# Side-chain replacements in an antibody Fv against an ArsR family regulator

The target is an ArsR family DNA-binding transcriptional regulator from Bacteroidota: MDVFQAIADPTRRQIISLLANASLPVNAVAHNFDMTRPAISKHLRILTKCGLVTIRKEGRERYCTVVLSQLAAIGHWVIQYQHFWTDVPDPAAYRRPTYKRRKDDQ

The starting Fv is: VH: QITLKESGPTLVKPTQTLTLTCTFSGFSLSDSGVVASWIRQPPGKALEWLASIYESGDKYNNPSLKSRLTVTKDTSKNQVVLTMTNMDPVDTATYYCARYQTNDDDDYEETVWGQGTLVTVSS VL: DIQMTQSPSSLSTSVGDRVTITCRASQGIDDDLAWYQQKPGKAPKLLIYAASKLASGVASRFSGSGSGTDFTFTISSLQPEDVATYFCQQWLSYPLTFGQGTKLEIK

Binder residues are marked HC (heavy chain) or LC (light chain), and unmarked residues belong to the target. Numbering is sequential along each chain and follows no antibody scheme.

The site runs from helical Asn27 and His31, through a loop at Asp34 to Thr36, into a helix spanning Arg37 to Arg45. With Arg37, Lys42 and Arg45 on that helix and Arg60 and Arg62 nearby, the surface is rich in positive charge.

All structures and outcomes here are a model's predictions, unverified by experiment. Each variant is built on the best design so far, the incumbent, and compared with it.

## The Asp34 to Thr36 loop and its flanking helices

With the starting Fv as the baseline, LC L92Y raises predicted affinity and is carried forward. The leucine offers a backbone-to-backbone hydrogen bond with Thr36. Tyrosine keeps it, lies against Met35 and Ala39, and hydrogen bonds to His43, while LC Asp31 and LC Asp32 settle closer to the helix. A ring with a polar tip seems well suited to a nonpolar patch bordered by histidine.

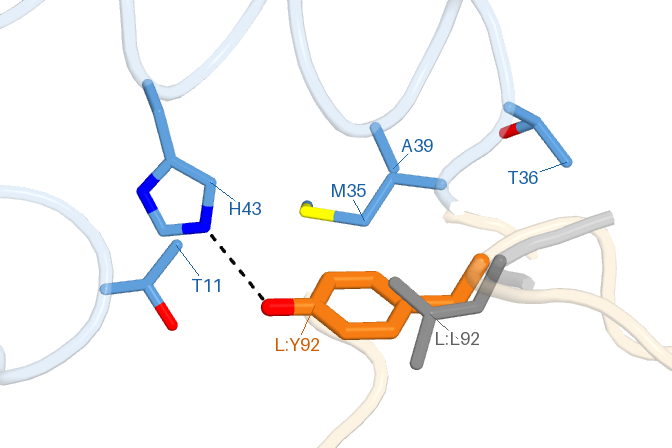
LC L92Y is shown near Met35, Thr36, Ala39 and His43, with the old side chain gray, the new one orange and target residues blue. In every panel, a dashed line is a polar contact in that particular model; only those that persist from model to model count as bonds in the text.

The HC Y60R variant will presumably bind on par with the incumbent, which stays. Arginine reproduces the tyrosine's hydrogen bond and packing with His31, although LC Tyr94 eases away from Asp34. Either long side chain with a polar end apparently serves here.

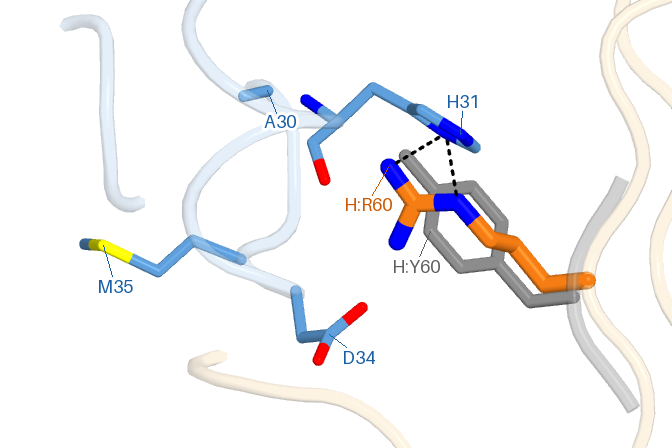
HC Y60R is shown beside Ala30, His31, Asp34 and Met35.

Given HC T102Y, the Fv likely binds no differently, so the replacement is left out. Threonine only grazes Arg37, whereas tyrosine covers Arg37, Pro38 and Ser41 and hydrogen bonds to Arg45. Meanwhile, HC Asp107 switches its salt bridge from Lys42 to Arg45, and LC Asp32 loses its packing against Pro38. These rearrangements may offset the added contact.

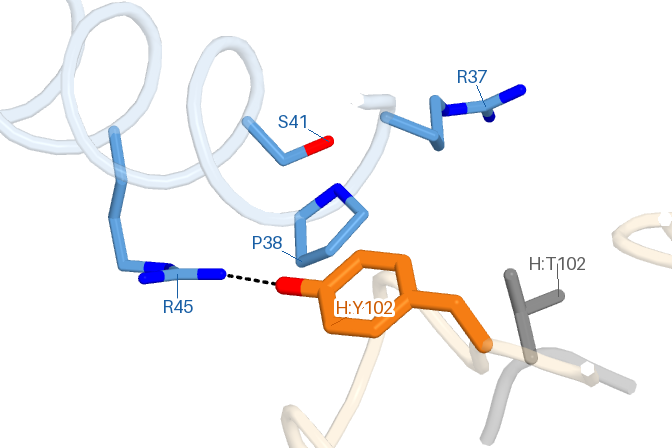
HC T102Y is shown with Arg37, Pro38, Ser41 and Arg45.

If HC D106Y is tested, it should come out behind the incumbent. The aspartate forms salt bridges with Arg37 and Arg62 and a hydrogen bond with Ser41. Tyrosine gives these up to rest along Ser41, Lys42 and Arg45. HC Glu55 picks up Arg37, but that and the new packing seem a poor exchange for a well-placed carboxylate.

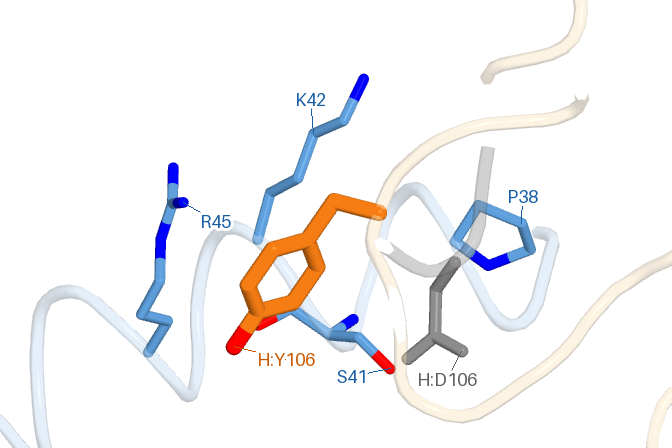
HC D106Y is shown near Ser41, Lys42 and Arg45, with the old binder laid onto the new pose.

Under HC D58Q plus LC Y94K, the interface is predicted to weaken. HC Asp58 only brushes Asn27 and His31, and glutamine finds no lasting partner. LC Lys94 keeps the backbone bond to Asp34 and adds a bond to the Met35 backbone, but loses the tyrosine's packing across Asp34, Met35 and Thr36. HC Tyr60 also loosens from His31. The missing ring is a plausible cause, though neither replacement is tried alone.

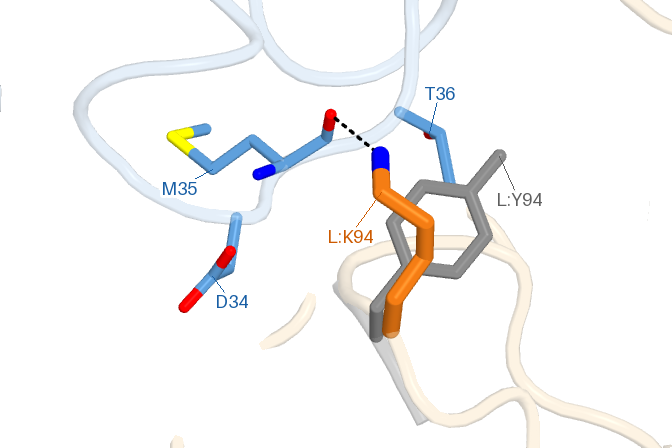
LC Y94K is shown against Asp34, Met35 and Thr36.

Relative to the incumbent, LC Y92S lowers computed affinity. Serine retains the backbone bond to Thr36 but is too short to reproduce the contacts with Met35, Ala39 and His43. LC Asp31 and LC Asp32 lose packing too. Since leucine, tyrosine and serine all make the backbone bond, tyrosine's advantage probably lies in its side chain.

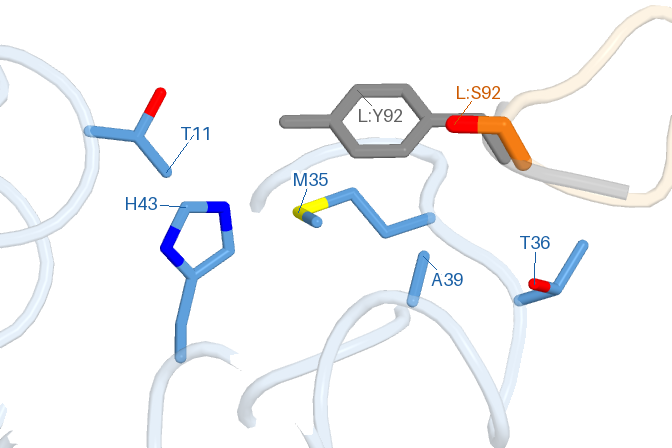
LC Y92S is shown with Met35, Thr36, Ala39 and His43.

## From Thr36 along the helix to His43

The variant combining HC Y108F and LC W91L is expected to bind more strongly, and it becomes the incumbent. Without the hydroxyl, HC Phe108 keeps its contact with Pro38 and also meets Thr36. LC Leu91 makes the same backbone bond to Thr36 as the tryptophan. Nearby, HC Tyr54 gains a hydrogen bond to the Arg37 backbone, and HC Glu55 takes over the Arg37 salt bridge from HC Asp106. Trimming bulk may improve the fit around Thr36, but the credit belongs to the pair.

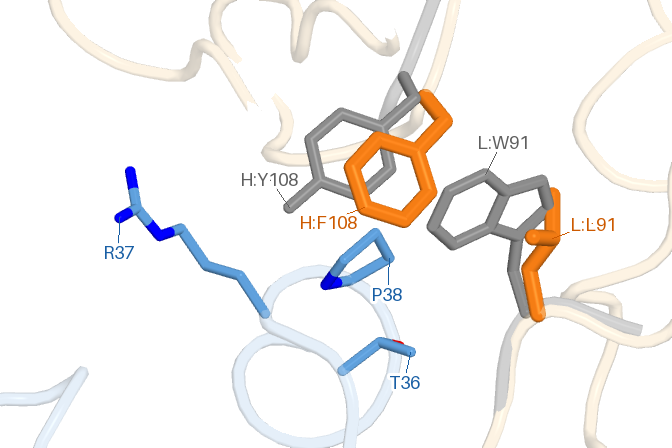
HC Y108F and LC W91L are shown around Thr36, Arg37 and Pro38.

With LC D30H, the Fv is predicted to bind about as well as before. Aspartate sits at the fringe of Lys42 and His43, while histidine leans on His43 and hydrogen bonds to Asp9. The extra contacts bring no clear benefit, and aspartate stays.

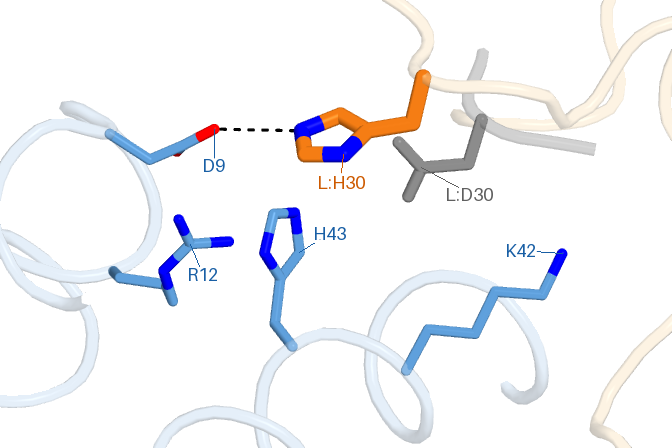
LC D30H is shown with Asp9, Arg12, Lys42 and His43.

Put to the test, HC T102L should finish ahead of the incumbent, and it is carried forward. Leucine turns a glancing contact with Arg37 into packing against Arg37 and Pro38. HC Asp106 regains its Arg37 salt bridge, HC Glu55 moves to Arg60, and HC Ser56 bonds to Asn27, although HC Phe108 loses Thr36. A medium-sized hydrophobe plausibly suits the proline ring and the arginine's aliphatic stem. Tyrosine, tried on an earlier incumbent, reaches these residues without a gain, so contact alone seems insufficient.

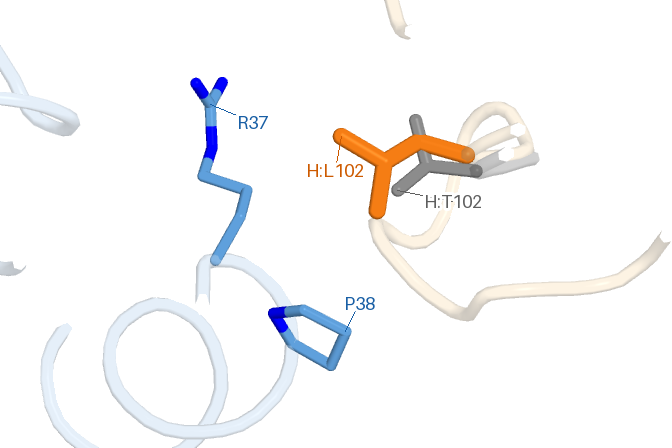
HC T102L is shown beside Arg37 and Pro38.

Under LC L96I, the modelled interface becomes neither stronger nor weaker. Both isomers only skim Thr36, so moving the branch point presumably changes little that the target meets. Leucine stays.

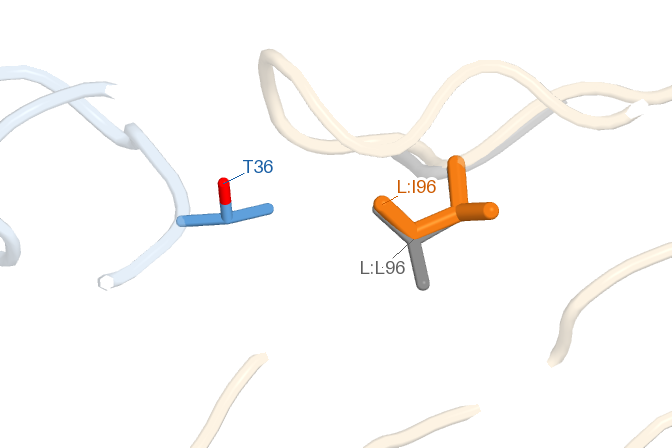
LC L96I is shown near Thr36.

Against the incumbent, LC D30S keeps predicted affinity at baseline and is not adopted. Aspartate is marginally in touch with Lys42 and His43, and serine with Lys42 alone. This aspartate forms no salt bridge, which may be why its charge is dispensable.

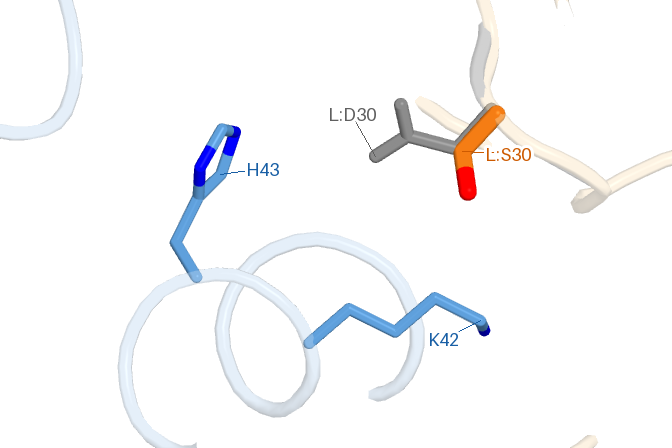
LC D30S is shown near Lys42 and His43.

## The arginines at 37, 60 and 62

The variant with HC E55D and HC D106E will presumably match the incumbent in binding, so neither is kept. HC Asp55 preserves the salt bridge to Arg60. HC Glu106 holds on to Arg37 and Ser41 but no longer pairs with Arg62. With the charges conserved, this pair of length changes appears tolerable.

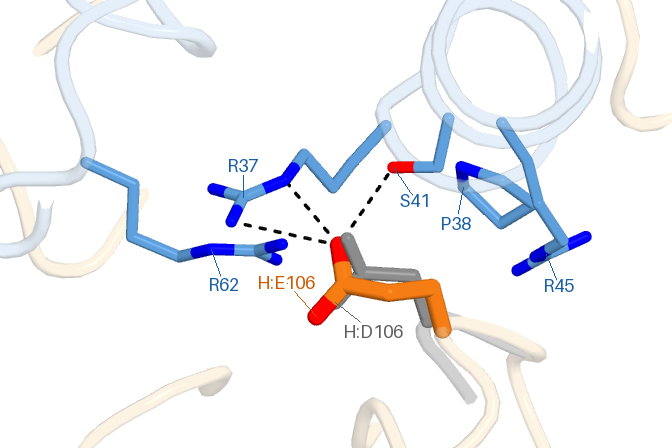
HC D106E is shown with Arg37, Ser41, Arg45 and Arg62.

If the present incumbent is given HC D106Y, it is expected to bind worse. Tyrosine touches Ser41 and hydrogen bonds to Arg62, but cannot form the aspartate's salt bridges. HC Asp58 pairs with Arg37 instead, while HC Tyr54 loses its bond to that residue's backbone, and HC Ser30 and HC Glu55 lose theirs to Arg60. Tyrosine now falls behind in two backgrounds, which suggests that this position needs an acid.

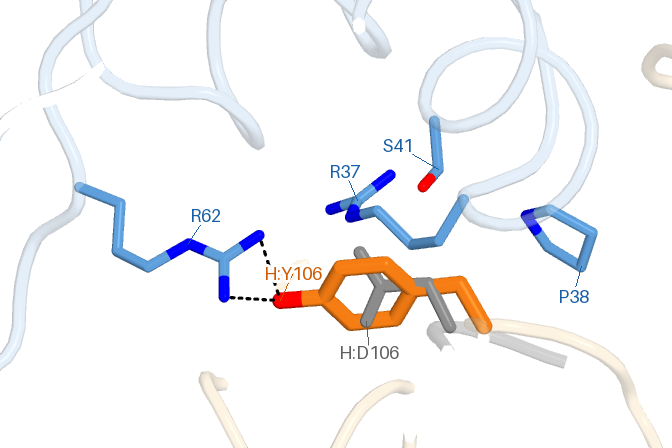
HC D106Y is shown with Arg37, Pro38, Ser41 and Arg62.

## Around Thr36 and Lys42

In a test, LC L91Q should come out level with the incumbent, so leucine remains. Glutamine keeps the hydrogen bond to Thr36, though LC Tyr94 slips off Asp34. That bond comes from the binder's main chain, which may explain why a polar side chain can stand in for a nonpolar one.

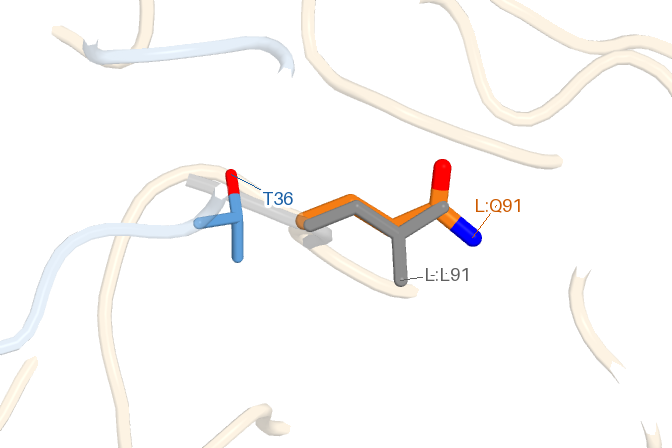
LC L91Q is shown next to Thr36.

With HC D31N and LC L91G together, the computed interface is about as strong as before, and the incumbent stands. HC Asn31 loses the aspartate's faint contact with Arg60. LC Gly91 still bonds to Thr36, and HC Phe108 regains contact there. Unless the replacements offset each other, the LC Leu91 side chain seems to contribute little.

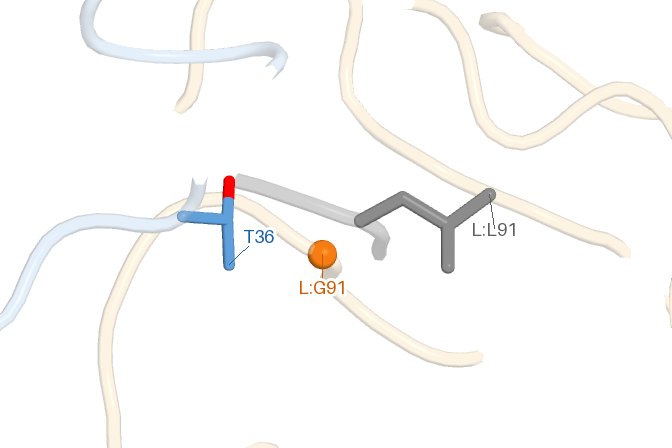
LC L91G is shown next to Thr36.

Taking the incumbent as the baseline, HC D107N plus LC D32T leaves predicted affinity about the same, and the pair is set aside. Each aspartate loses its salt bridge to Lys42. HC Asn107 hydrogen bonds to the lysine instead, and LC Thr32 rests against Pro38 and Lys42 while giving up Ala39. These neutral contacts may compensate, particularly with LC Asp31 still supplying charge nearby.

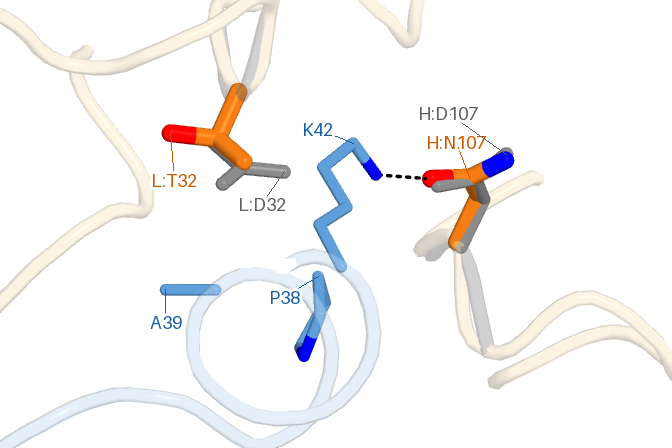
LC D32T and HC D107N are shown with Pro38, Ala39 and Lys42.

The LC S93A variant is expected to bind much like the incumbent. Serine and alanine both lie just within reach of Asp34, Met35 and Thr36, and the hydroxyl has no evident partner on the target. Serine is retained.

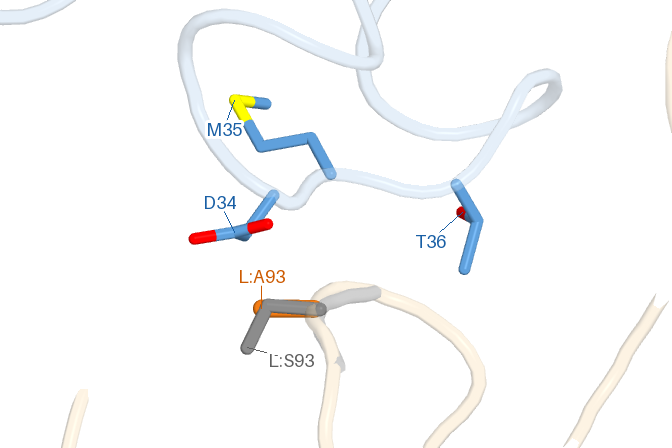
LC S93A is shown along Asp34, Met35 and Thr36.

Given LC D30N, the Fv likely binds no differently, and the incumbent holds. Asparagine remains at the margin of Lys42 and His43 and also grazes Ala39. LC Asp32 gains packing against Lys42, while HC Ser30 and HC Ser56 lose their hydrogen bonds to Arg60 and Asn27, with no apparent net effect.

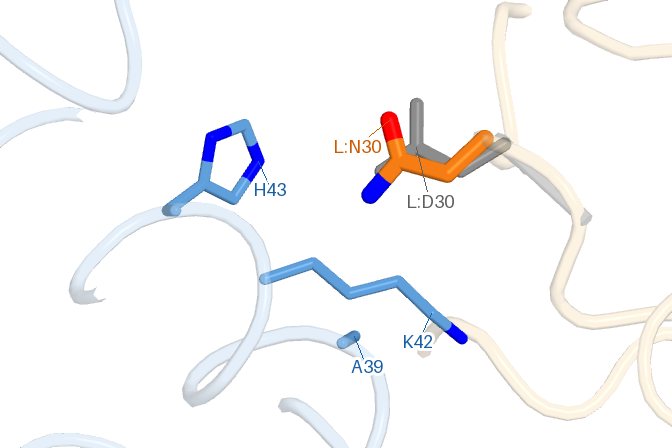
LC D30N is shown near Ala39, Lys42 and His43.

## The interface as a whole

The best design carries LC W91L, LC L92Y, HC T102L and HC Y108F, and is predicted to bind far better than the start, in a confidently modelled pose.

Its sequence is: VH: QITLKESGPTLVKPTQTLTLTCTFSGFSLSDSGVVASWIRQPPGKALEWLASIYESGDKYNNPSLKSRLTVTKDTSKNQVVLTMTNMDPVDTATYYCARYQLNDDDDFEETVWGQGTLVTVSS VL: DIQMTQSPSSLSTSVGDRVTITCRASQGIDDDLAWYQQKPGKAPKLLIYAASKLASGVASRFSGSGSGTDFTFTISSLQPEDVATYFCQQLYSYPLTFGQGTKLEIK

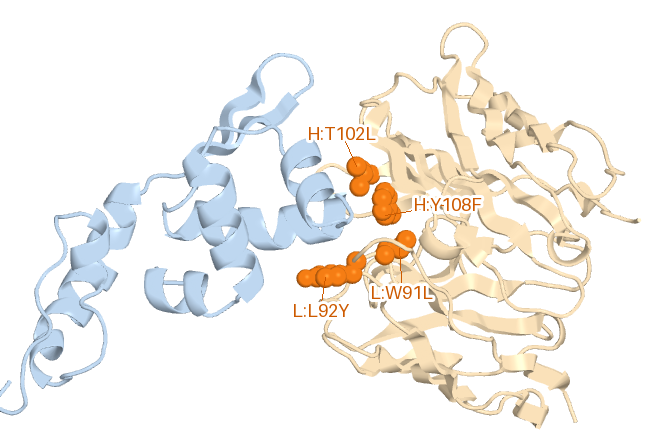
The whole complex is shown with the target pale blue, the binder pale orange and the side chains that differ from the start as orange spheres.

The predictions favor a binder that covers the Asp34 to Ala39 stretch with well-fitted side chains and meets the surrounding basic residues with acids. LC 92 does best with tyrosine, which spans Met35 and Ala39 and reaches His43. HC 102 does best with leucine against Arg37 and Pro38, and HC 106 calls for a carboxylate facing Arg37 and Ser41. Paired replacements also support tyrosine at LC 94, and phenylalanine at HC 108 together with something smaller than tryptophan at LC 91.

The backbones of LC 91, 92 and 94 hold the target's loop through every replacement tried there. LC 30, 93 and 96 sit at the margin and appear permissive, and HC 60 accepts arginine as well as tyrosine. The changes to avoid, on these predictions, are trading the acid at HC 106 for a bulky neutral ring, shrinking LC Tyr92, and combining lysine at LC 94 with glutamine at HC 58.